The starting design is a nanobody modelled against a DUF1905 domain-containing protein from Actinomycetota. Every structure and outcome here is computed, and none has been checked by a binding experiment.

Target: MEHEFEFDAQLRLWDARKSDSWTFADLPTSVADEIADLAEGVARGFGSVRVEVTIGTSTWRTSIFPGATTYVLPVKAAVRRAQGVEAGDVARVRLGLVDV

Starting nanobody: DVQLVESGGGLVQPGGSLRLSCAASGFTSPALAEGWFRQAPGKEREFIGAIFVIGGPRFYAVSEWGRFTISRDNSKNTLYLQMNSLRPEDTAVYYCAALTFGDNDDDDFSEYWGQGTLVTVSS

Predicted complex (target, then binder):
């Protein structure tokens, strides 16, 4: 059974390290609620959920993490460069659950 | 080299309190999350709570309803777990853990774990 989601999200900087190597996308709360239900009992360490993510032509595996209001999806600079997007841009995200 | 060292475990009576400490050293970048887990014999590791900073404002998440509190002393680089109203089912090995960015372009994140400290709540 596949669990895939598609949504638009703005990429934003995280500046705790004064580095732009990472940006983050906040999942829509409706998507996050569905994922939380599906991942109940199988969430990893810090509550992370393994995902396969597609933005444009880039597909990779990573984790989403609990944030203050919703799950956050980290997007590294290499993916942004490959897709020609920057912090502040809206990206179309396709996200599938792994190991659920 | 990253090290997390738990201390403060021991034997306590039901209804008692303990404060666990986790001293951290050797990090080359700030932790993205720091937290406490426990594992009772024959059970899977259970998340207790954490301080999260990854991708946003710092916040605290705790799985217990007011019995456990997490705090941090930045001057000592030490994370604490205050446990009150302890019950026999709280008997477990308690682990400190931290999440950081990975060291190279292909790594997403690294998790570091302490060796654990035993808490026994006798009936």
């Amino acid at each position: 059974m596949e669990h895939e989601f598609e949504f638009d999200a703005q990429l934003r900087l995280w500046d705790a390290r004064k580095s732009d190597s990472w940006t983050f996308a906040d999942l829509p709360t409706s998507v996050a609620d569905e994922i939380a239900d599906l991942a109940e009992g199988v969430a990893r360490g810090f509550g992370s959920v393994r995902v396969e993510v597609t933005i444009g032509t880039s597909t990779w595996r990573t984790s989403i993490f609990p944030g203050a209001t919703t799950y956050v999806l980290p997007v590294k600079a290499a993916v942004r460069r490959a897709q020609g997007v920057e912090a502040g841009d809206v990206a179309r995200v396709r996200l599938g659950l792994v190991d659920v | 080299d990253v090290q997390l060292v738990e201390s403060g475990g021991g034997l306590v009576q039901p209804g008692g309190s303990l404060r666990l400490s986790c001293a951290a050293s050797g990090f080359t970048s700030p932790a993205l999350a720091e937290g406490w887990f426990r594992q009772a014999p024959g059970k899977e590791r259970e998340f207790i709570g954490a301080i999260f900073v990854i991708g946003g404002p710092r916040f605290y998440a705790v799985s217990e309803w007011g019995r456990f509190t997490i705090s941090r002393d930045n001057s000592k680089n030490t994370l604490y777990l205050q446990m009150n109203s302890l019950r026999p089912e709280d008997t477990a090995v308690y682990y400190c853990a931290a999440l950081t960015f990975g060291d190279n372009d292909d790594d997403d994140f690294s998790e570091y774990w302490g060796q654990g400290t035993l808490v026994t709540v006798s009936s």

Numbering is sequential along each chain, not by an antibody scheme. The binder's A33, F37, A50, F52, A97 and L99 surround target F46, while its I54, L99 and F109 meet target F65. Binder L32 and V53 lie against target W14, and binder F101 against target W22. Each round modifies the reference, the best design so far, and substitutions carry forward only when the variant replaces it.

## Round 1

Q: What do V53L, F59V and D106Y do?

A: Predicted affinity falls. The binder shifts, and Y106 reaches target W22 and P74 through K76. However, L53 loses a backbone hydrogen bond to target W14, and the smaller V59 largely leaves target P66 through A68. These CDR2 losses may outweigh the gain.

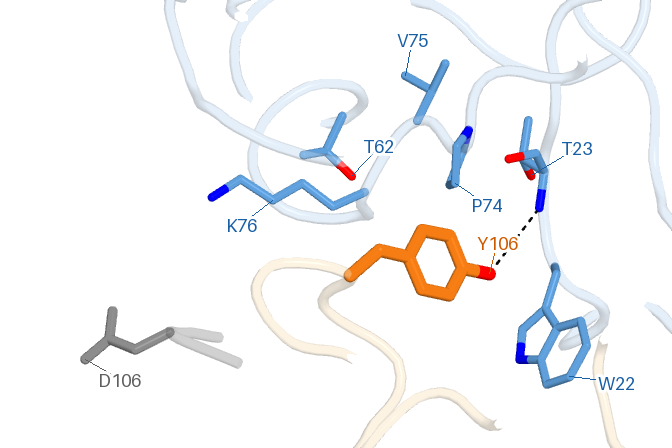
D106Y near target W22, P74 and K76, with the old side chain gray, the new one orange and target residues blue. The close-ups each come from a single predicted structure, whose polar contacts are dashed; the text goes by what most predictions agree on, which may be fewer bonds.

## Round 2

Q: How do P30N and F101P fare?

A: The pair scores below the reference. N30 only grazes target R17, where proline was packed. P101 still meets target W22, but CDR2 contacts with target F46 and F65 disappear, suggesting effects beyond the substituted sites.

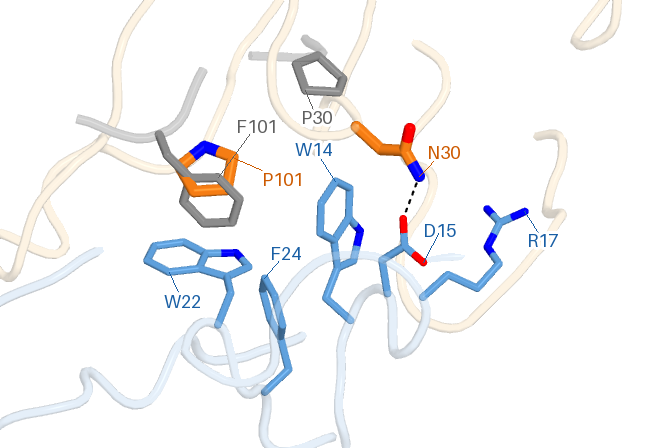
F101P and P30N with target W14, R17, W22 and F24.

## Round 3

Q: What follows from G56A, D105R and D107N?

A: The calculation disfavors them. Binder G56 only skimmed target R12 and W14, and both aspartates skimmed target K76. Removing negative charge near that lysine may hurt, but the variant cannot be placed reliably enough to tell.

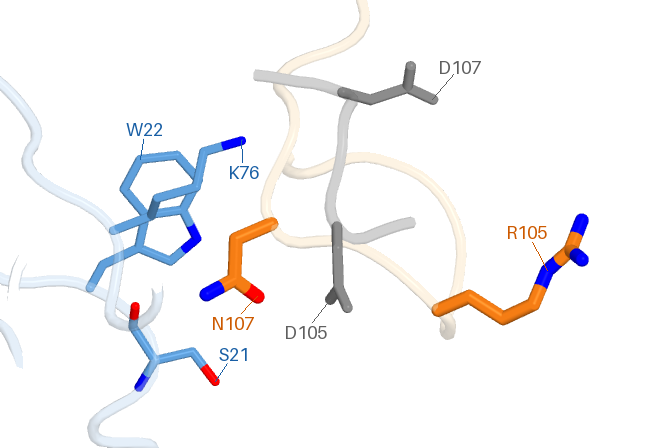
D107N and D105R laid onto the earlier pose, beside target S21, W22 and K76.

## Round 4

Q: What about L32D, L99F and D108G?

A: Predicted affinity falls sharply, and the pose is uncertain. The leucines had covered target W14, F46 and F65, while binder D108 hydrogen-bonded to target T62. Putting a charge against tryptophan is plausibly costly, though any of the three could contribute.

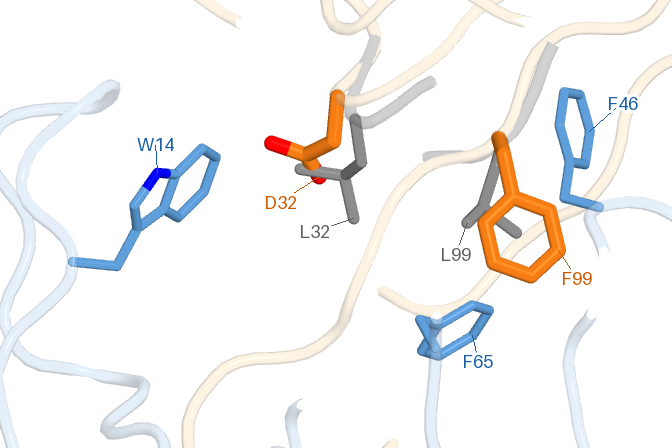
L99F and L32D laid onto the earlier pose, with target W14, F46 and F65.

## Round 5

Q: What happens with F52Y and D107E?

A: Predicted affinity rises, and this variant becomes the reference. Y52 keeps its ring against target F46, hydrogen-bonds to that residue's backbone and meets target P66. The longer E107 lies along target W22 and K76 and forms a salt bridge with target R80. Both extend existing chemistry, which may offset a lost backbone bond between binder V53 and target W14.

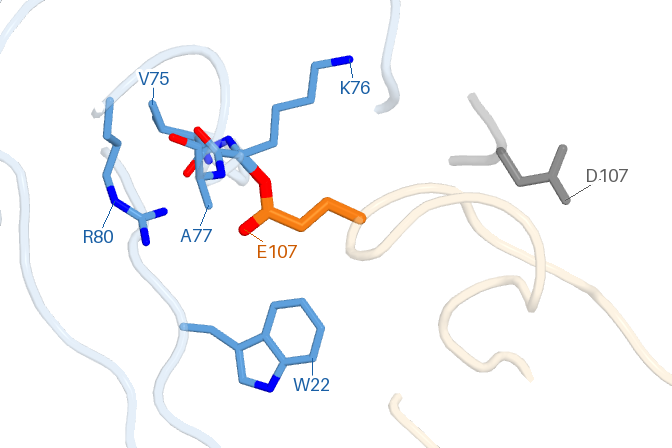
D107E beside target W22, K76 and R80.

## Round 6

Q: How do P30N, L32F and P57Y compare?

A: They score above the reference and are carried forward. In a shifted pose, F32 spans target W14, F24 and F65, where leucine met only W14. Y57 adds packing and a backbone hydrogen bond at target G67 to the existing contact with target A68. N30 makes little contact, so the new rings are the likelier contributors, although neither is tested alone.

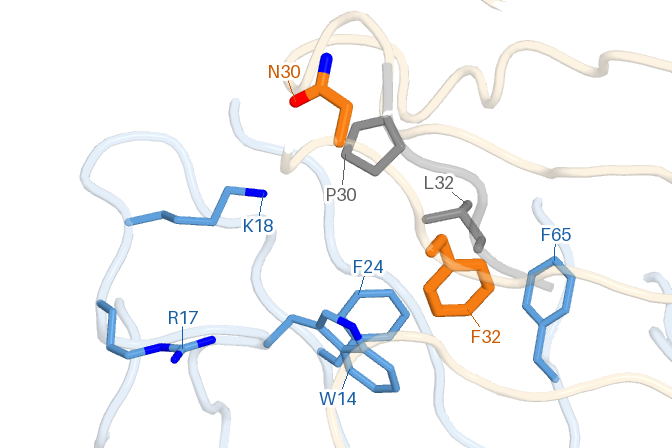
L32F and P30N with target W14, K18, F24 and F65.

## Round 7

Q: What is the effect of E34M and F101M?

A: The variant is predicted to bind much more weakly. Binder position 34 remains marginal to target F46. M101 keeps target W22 and F24 but loses W14, so a flexible chain may suit this aromatic patch less well than phenylalanine.

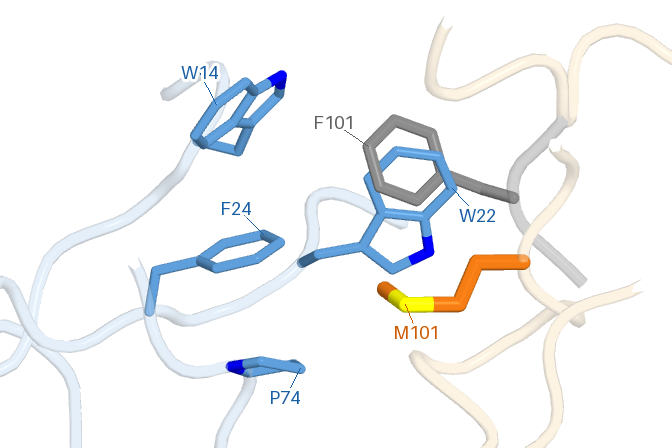
F101M among target W14, W22, F24 and P74.

## Round 8

Q: Where do Y57L, F101W and F109Y lead?

A: They are predicted to impair binding. As the pose moves, W101 gains a backbone hydrogen bond to target W22, and Y109 bonds to target S63. Yet L57 lets go of target G67 and A68, and binder F32 leaves target F24. The added bonds apparently do not compensate.

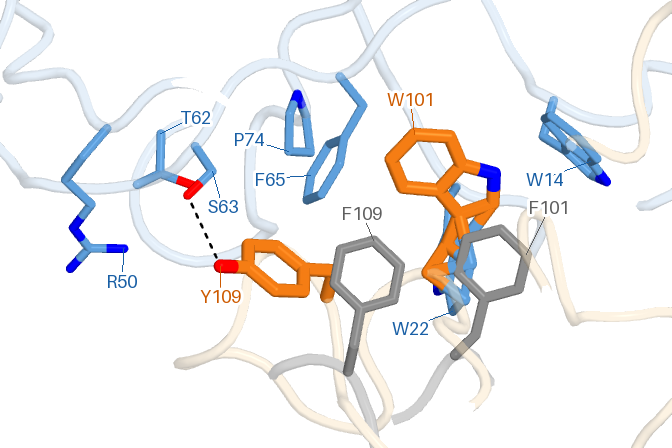
F101W and F109Y with target W14, W22, S63 and F65.

## Round 9

Q: What comes of I54G, N104S and D105P?

A: The design scores far below the reference, and its pose changes. S104 loses packing with target W22 and a backbone bond to target A77, while P105 gives up a salt bridge to target R81. Binder position 54 has little contact either way, so disruption of CDR3 seems the likelier cause.

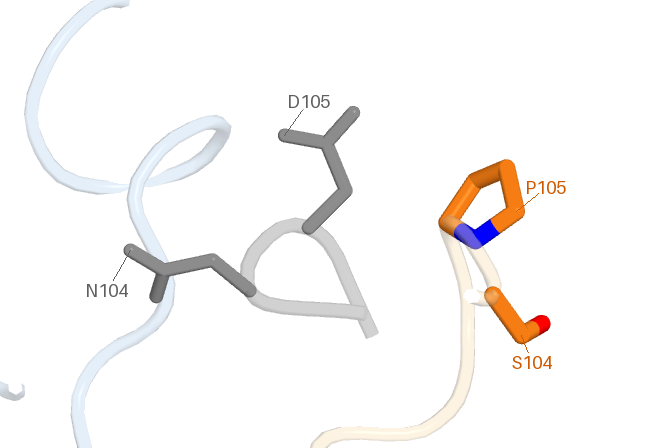
D105P and N104S, with no target residue near enough to draw.

## Round 10

Q: How does the design respond to F32A, A50M and F59N?

A: Predicted affinity falls steeply, with a shift in pose. A32 is too short to span target W14, F24 and F65, and N59 leaves target P66. M50 adds target F65 to its contact with target F46, which seems a poor exchange for two rings.

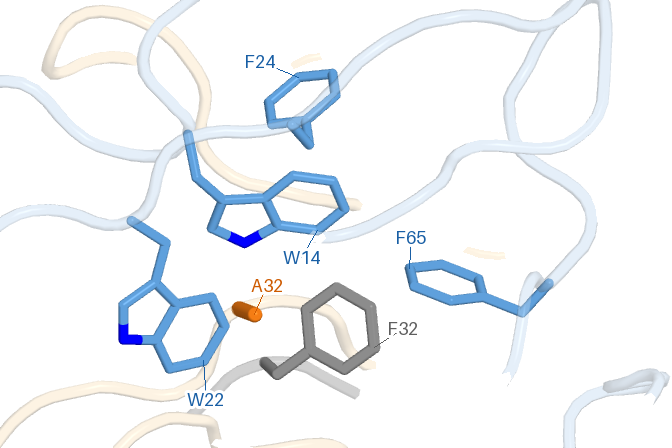
F32A facing target W14, W22, F24 and F65.

## Round 11

Q: What do F101E, G102N and E107D change?

A: They are strongly disfavored by the calculation. E101 retains target W22 but loses W14 and F24, and N102 loses a backbone bond to target W22. In the altered pose, D107 pairs with target R44, abandoning glutamate's hydrogen bonds to target W60, V75 and K76. Side-chain length may matter here even at equal charge.

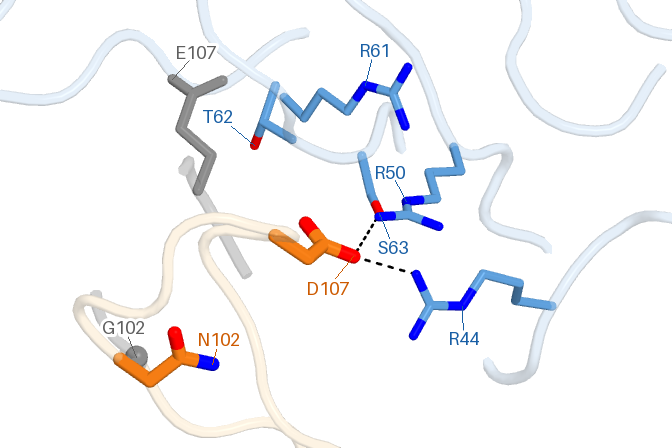
E107D and G102N with target R44, R50 and T62.

## Round 12

Q: And I54F, F101E and D105P?

A: Much weaker binding is predicted. The binder repositions, with F54 against target W14 and W22, but E101 leaves that aromatic patch and P105 loses the salt bridge to target R81. A carboxylate is probably a poor partner for these rings.

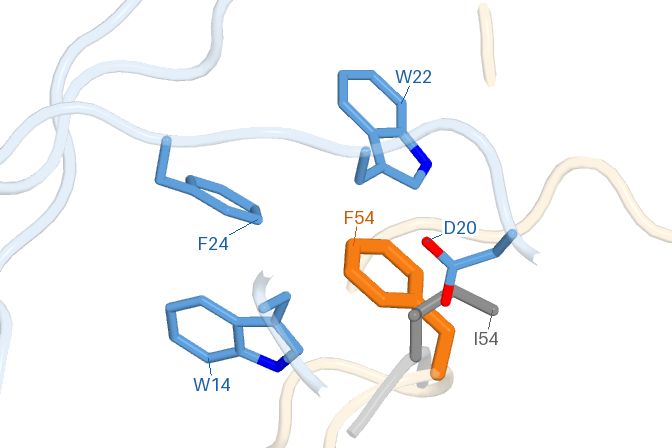
I54F beside target W14, W22 and F24.

## Round 13

Q: What results from N30S, N104E and E107R?

A: The variant scores below the reference. S30 stays peripheral, E104 loses the backbone bond to target A77, and R107 gives up glutamate's hydrogen bonds, merely brushing target K76. Repulsion from that lysine may contribute.

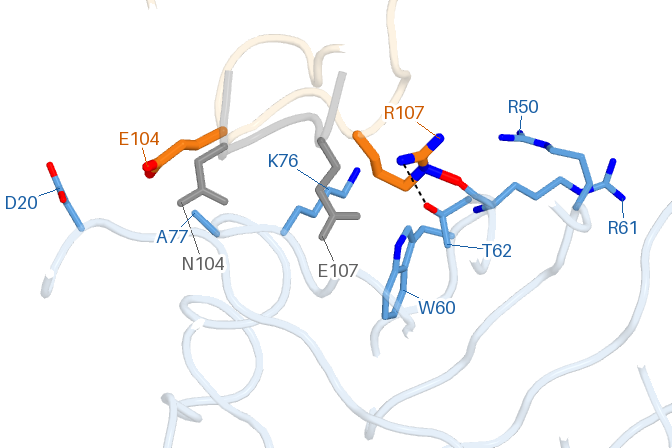
E107R and N104E with target W60, K76 and A77.

## Round 14

Q: How do S29D, F101Y and G102N perform?

A: They are predicted to improve binding, giving a new reference. D29 replaces a backbone hydrogen bond to target K18 with a salt bridge. The pose shifts, and Y101 keeps target W22 while exchanging W14 and F24 for P74. N102 loses its bond to target W22, but binder F32 and D103 now meet that ring. Charge pairing and repacking may both help.

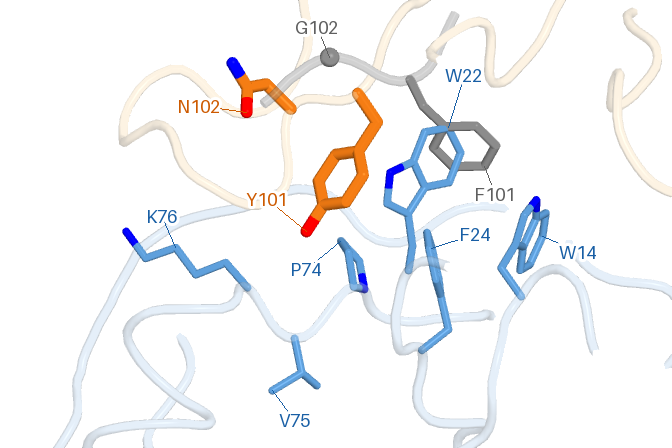
F101Y and G102N near target W14, W22 and P74.

## Round 15

Q: What happens with N30F, Y52M and Y57F?

A: Predicted affinity falls markedly. F30 gains target R17, M52 touches target F65 and P66, and F57 stays against target G67 and A68. The tyrosines' hydrogen bonds to the target backbone at P66 and G67 vanish, as does binder position 52's contact with target W14. This suggests that the hydroxyls matter, without isolating either.

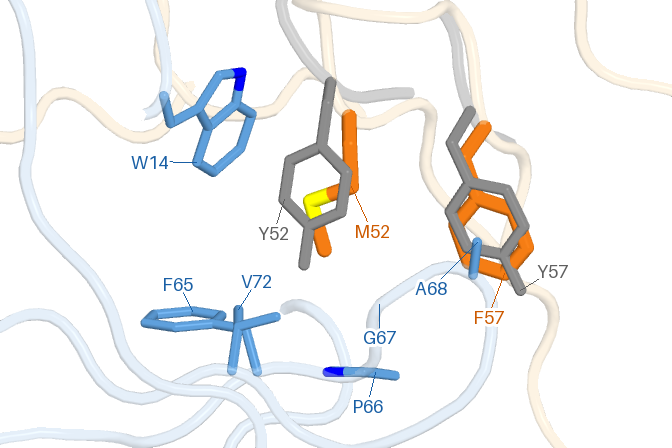
Y52M and Y57F with target W14 and F65 through A68.

## Round 16

Q: What do I54F, L99F and F109G bring?

A: The calculation heavily disfavors them. F54 trades target D15 for F24, and F99 meets the same partners as leucine. G109 has no side chain to cover target F65 and P74, and the shifted binder's F32 loses target W14 and F24. Lost hydrophobic packing is a likely explanation.

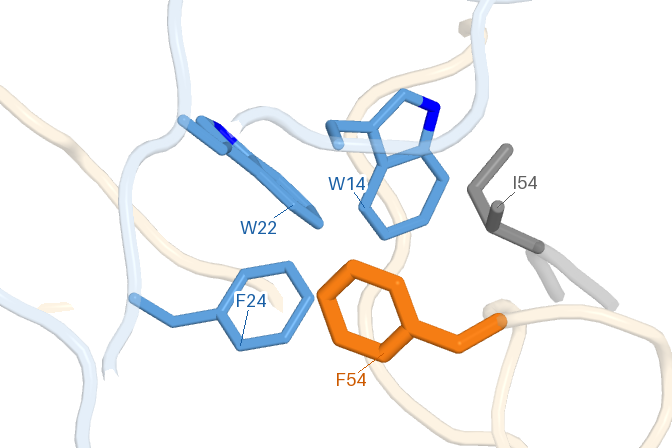
I54F with target W14, W22 and F24.

## Round 17

Q: How do G35K, Y57R and Y101W fare?

A: They score far below the reference. The pose changes and W101 extends to target V75 and K76, but R57 loses the bond to target G67 and most of its packing. K35 finds no stable partner, and its bulk and charge may disturb the pocket for target F46, which binder A33 no longer touches.

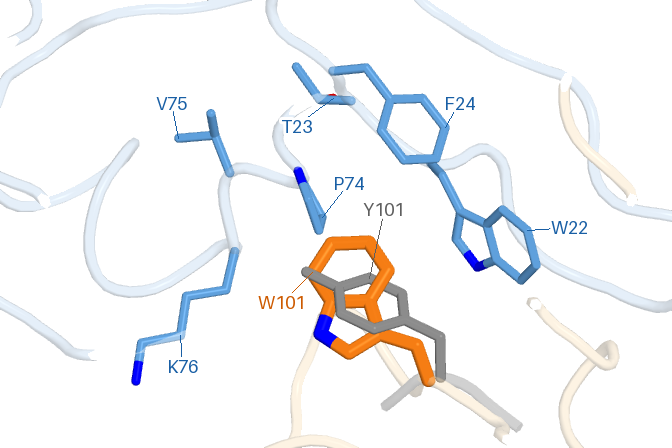
Y101W beside target W22, P74, V75 and K76.

## Round 18

Q: What is the effect of D29S, F32L and Y101P?

A: They are predicted to impair binding greatly. S29 loses the salt bridge to target K18, L32 keeps target F24 and F65 but loses W14 and W22, and P101 loses target P74. The smaller side chains appear to cover too little of this surface.

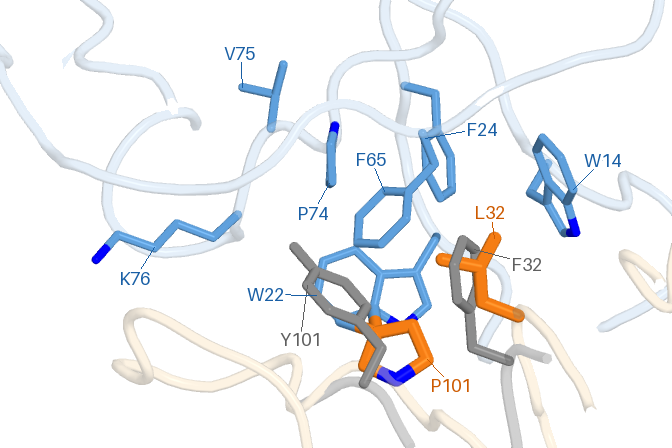
F32L and Y101P with target W14, W22, F24, F65 and P74.

## The resulting design

The best design is that of round 14, predicted to bind far more tightly than the start, with a confidently modelled interface. It carries S29D, P30N, L32F, F52Y, P57Y, F101Y, G102N and D107E.

Final nanobody: DVQLVESGGGLVQPGGSLRLSCAASGFTDNAFAEGWFRQAPGKEREFIGAIYVIGGYRFYAVSEWGRFTISRDNSKNTLYLQMNSLRPEDTAVYYCAALTYNDNDDEDFSEYWGQGTLVTVSS

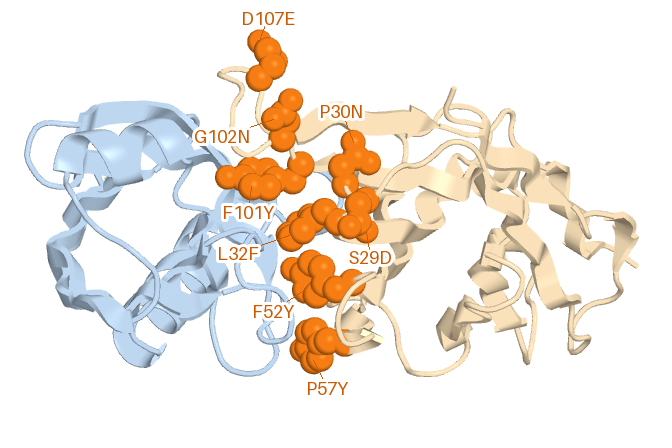
The final complex, with the target pale blue, the binder pale orange and substituted side chains as orange spheres.

Because substitutions came in groups, preferences at single positions are inferences. The predictions favor a hydrophobic center: binder A33, F37, F47, A50, F59, A97 and L99 around target F46, binder F32 across target W14, W22, F24 and F65, and binder F109 over target F65 and P74. They favor tyrosines at binder positions 52 and 57, which combine packing with hydrogen bonds to the target backbone, and tyrosine or phenylalanine at 101.

At the rim, they favor acidic groups facing basic ones: binder D29, D103 and D106 pair with target K18, R80 and K76, respectively. Glutamate appears preferable at binder position 107, although it is not among the final design's main contacts.

The predictions argue against shrinking binder residues 32, 59 or 109, putting charge at 32, 35 or 101, removing the hydroxyls at 52 and 57, or adding positive charge to CDR3. Extra bulk is no general remedy either, since every variant with phenylalanine at 54 or 99, or tryptophan at 101, scores below its reference.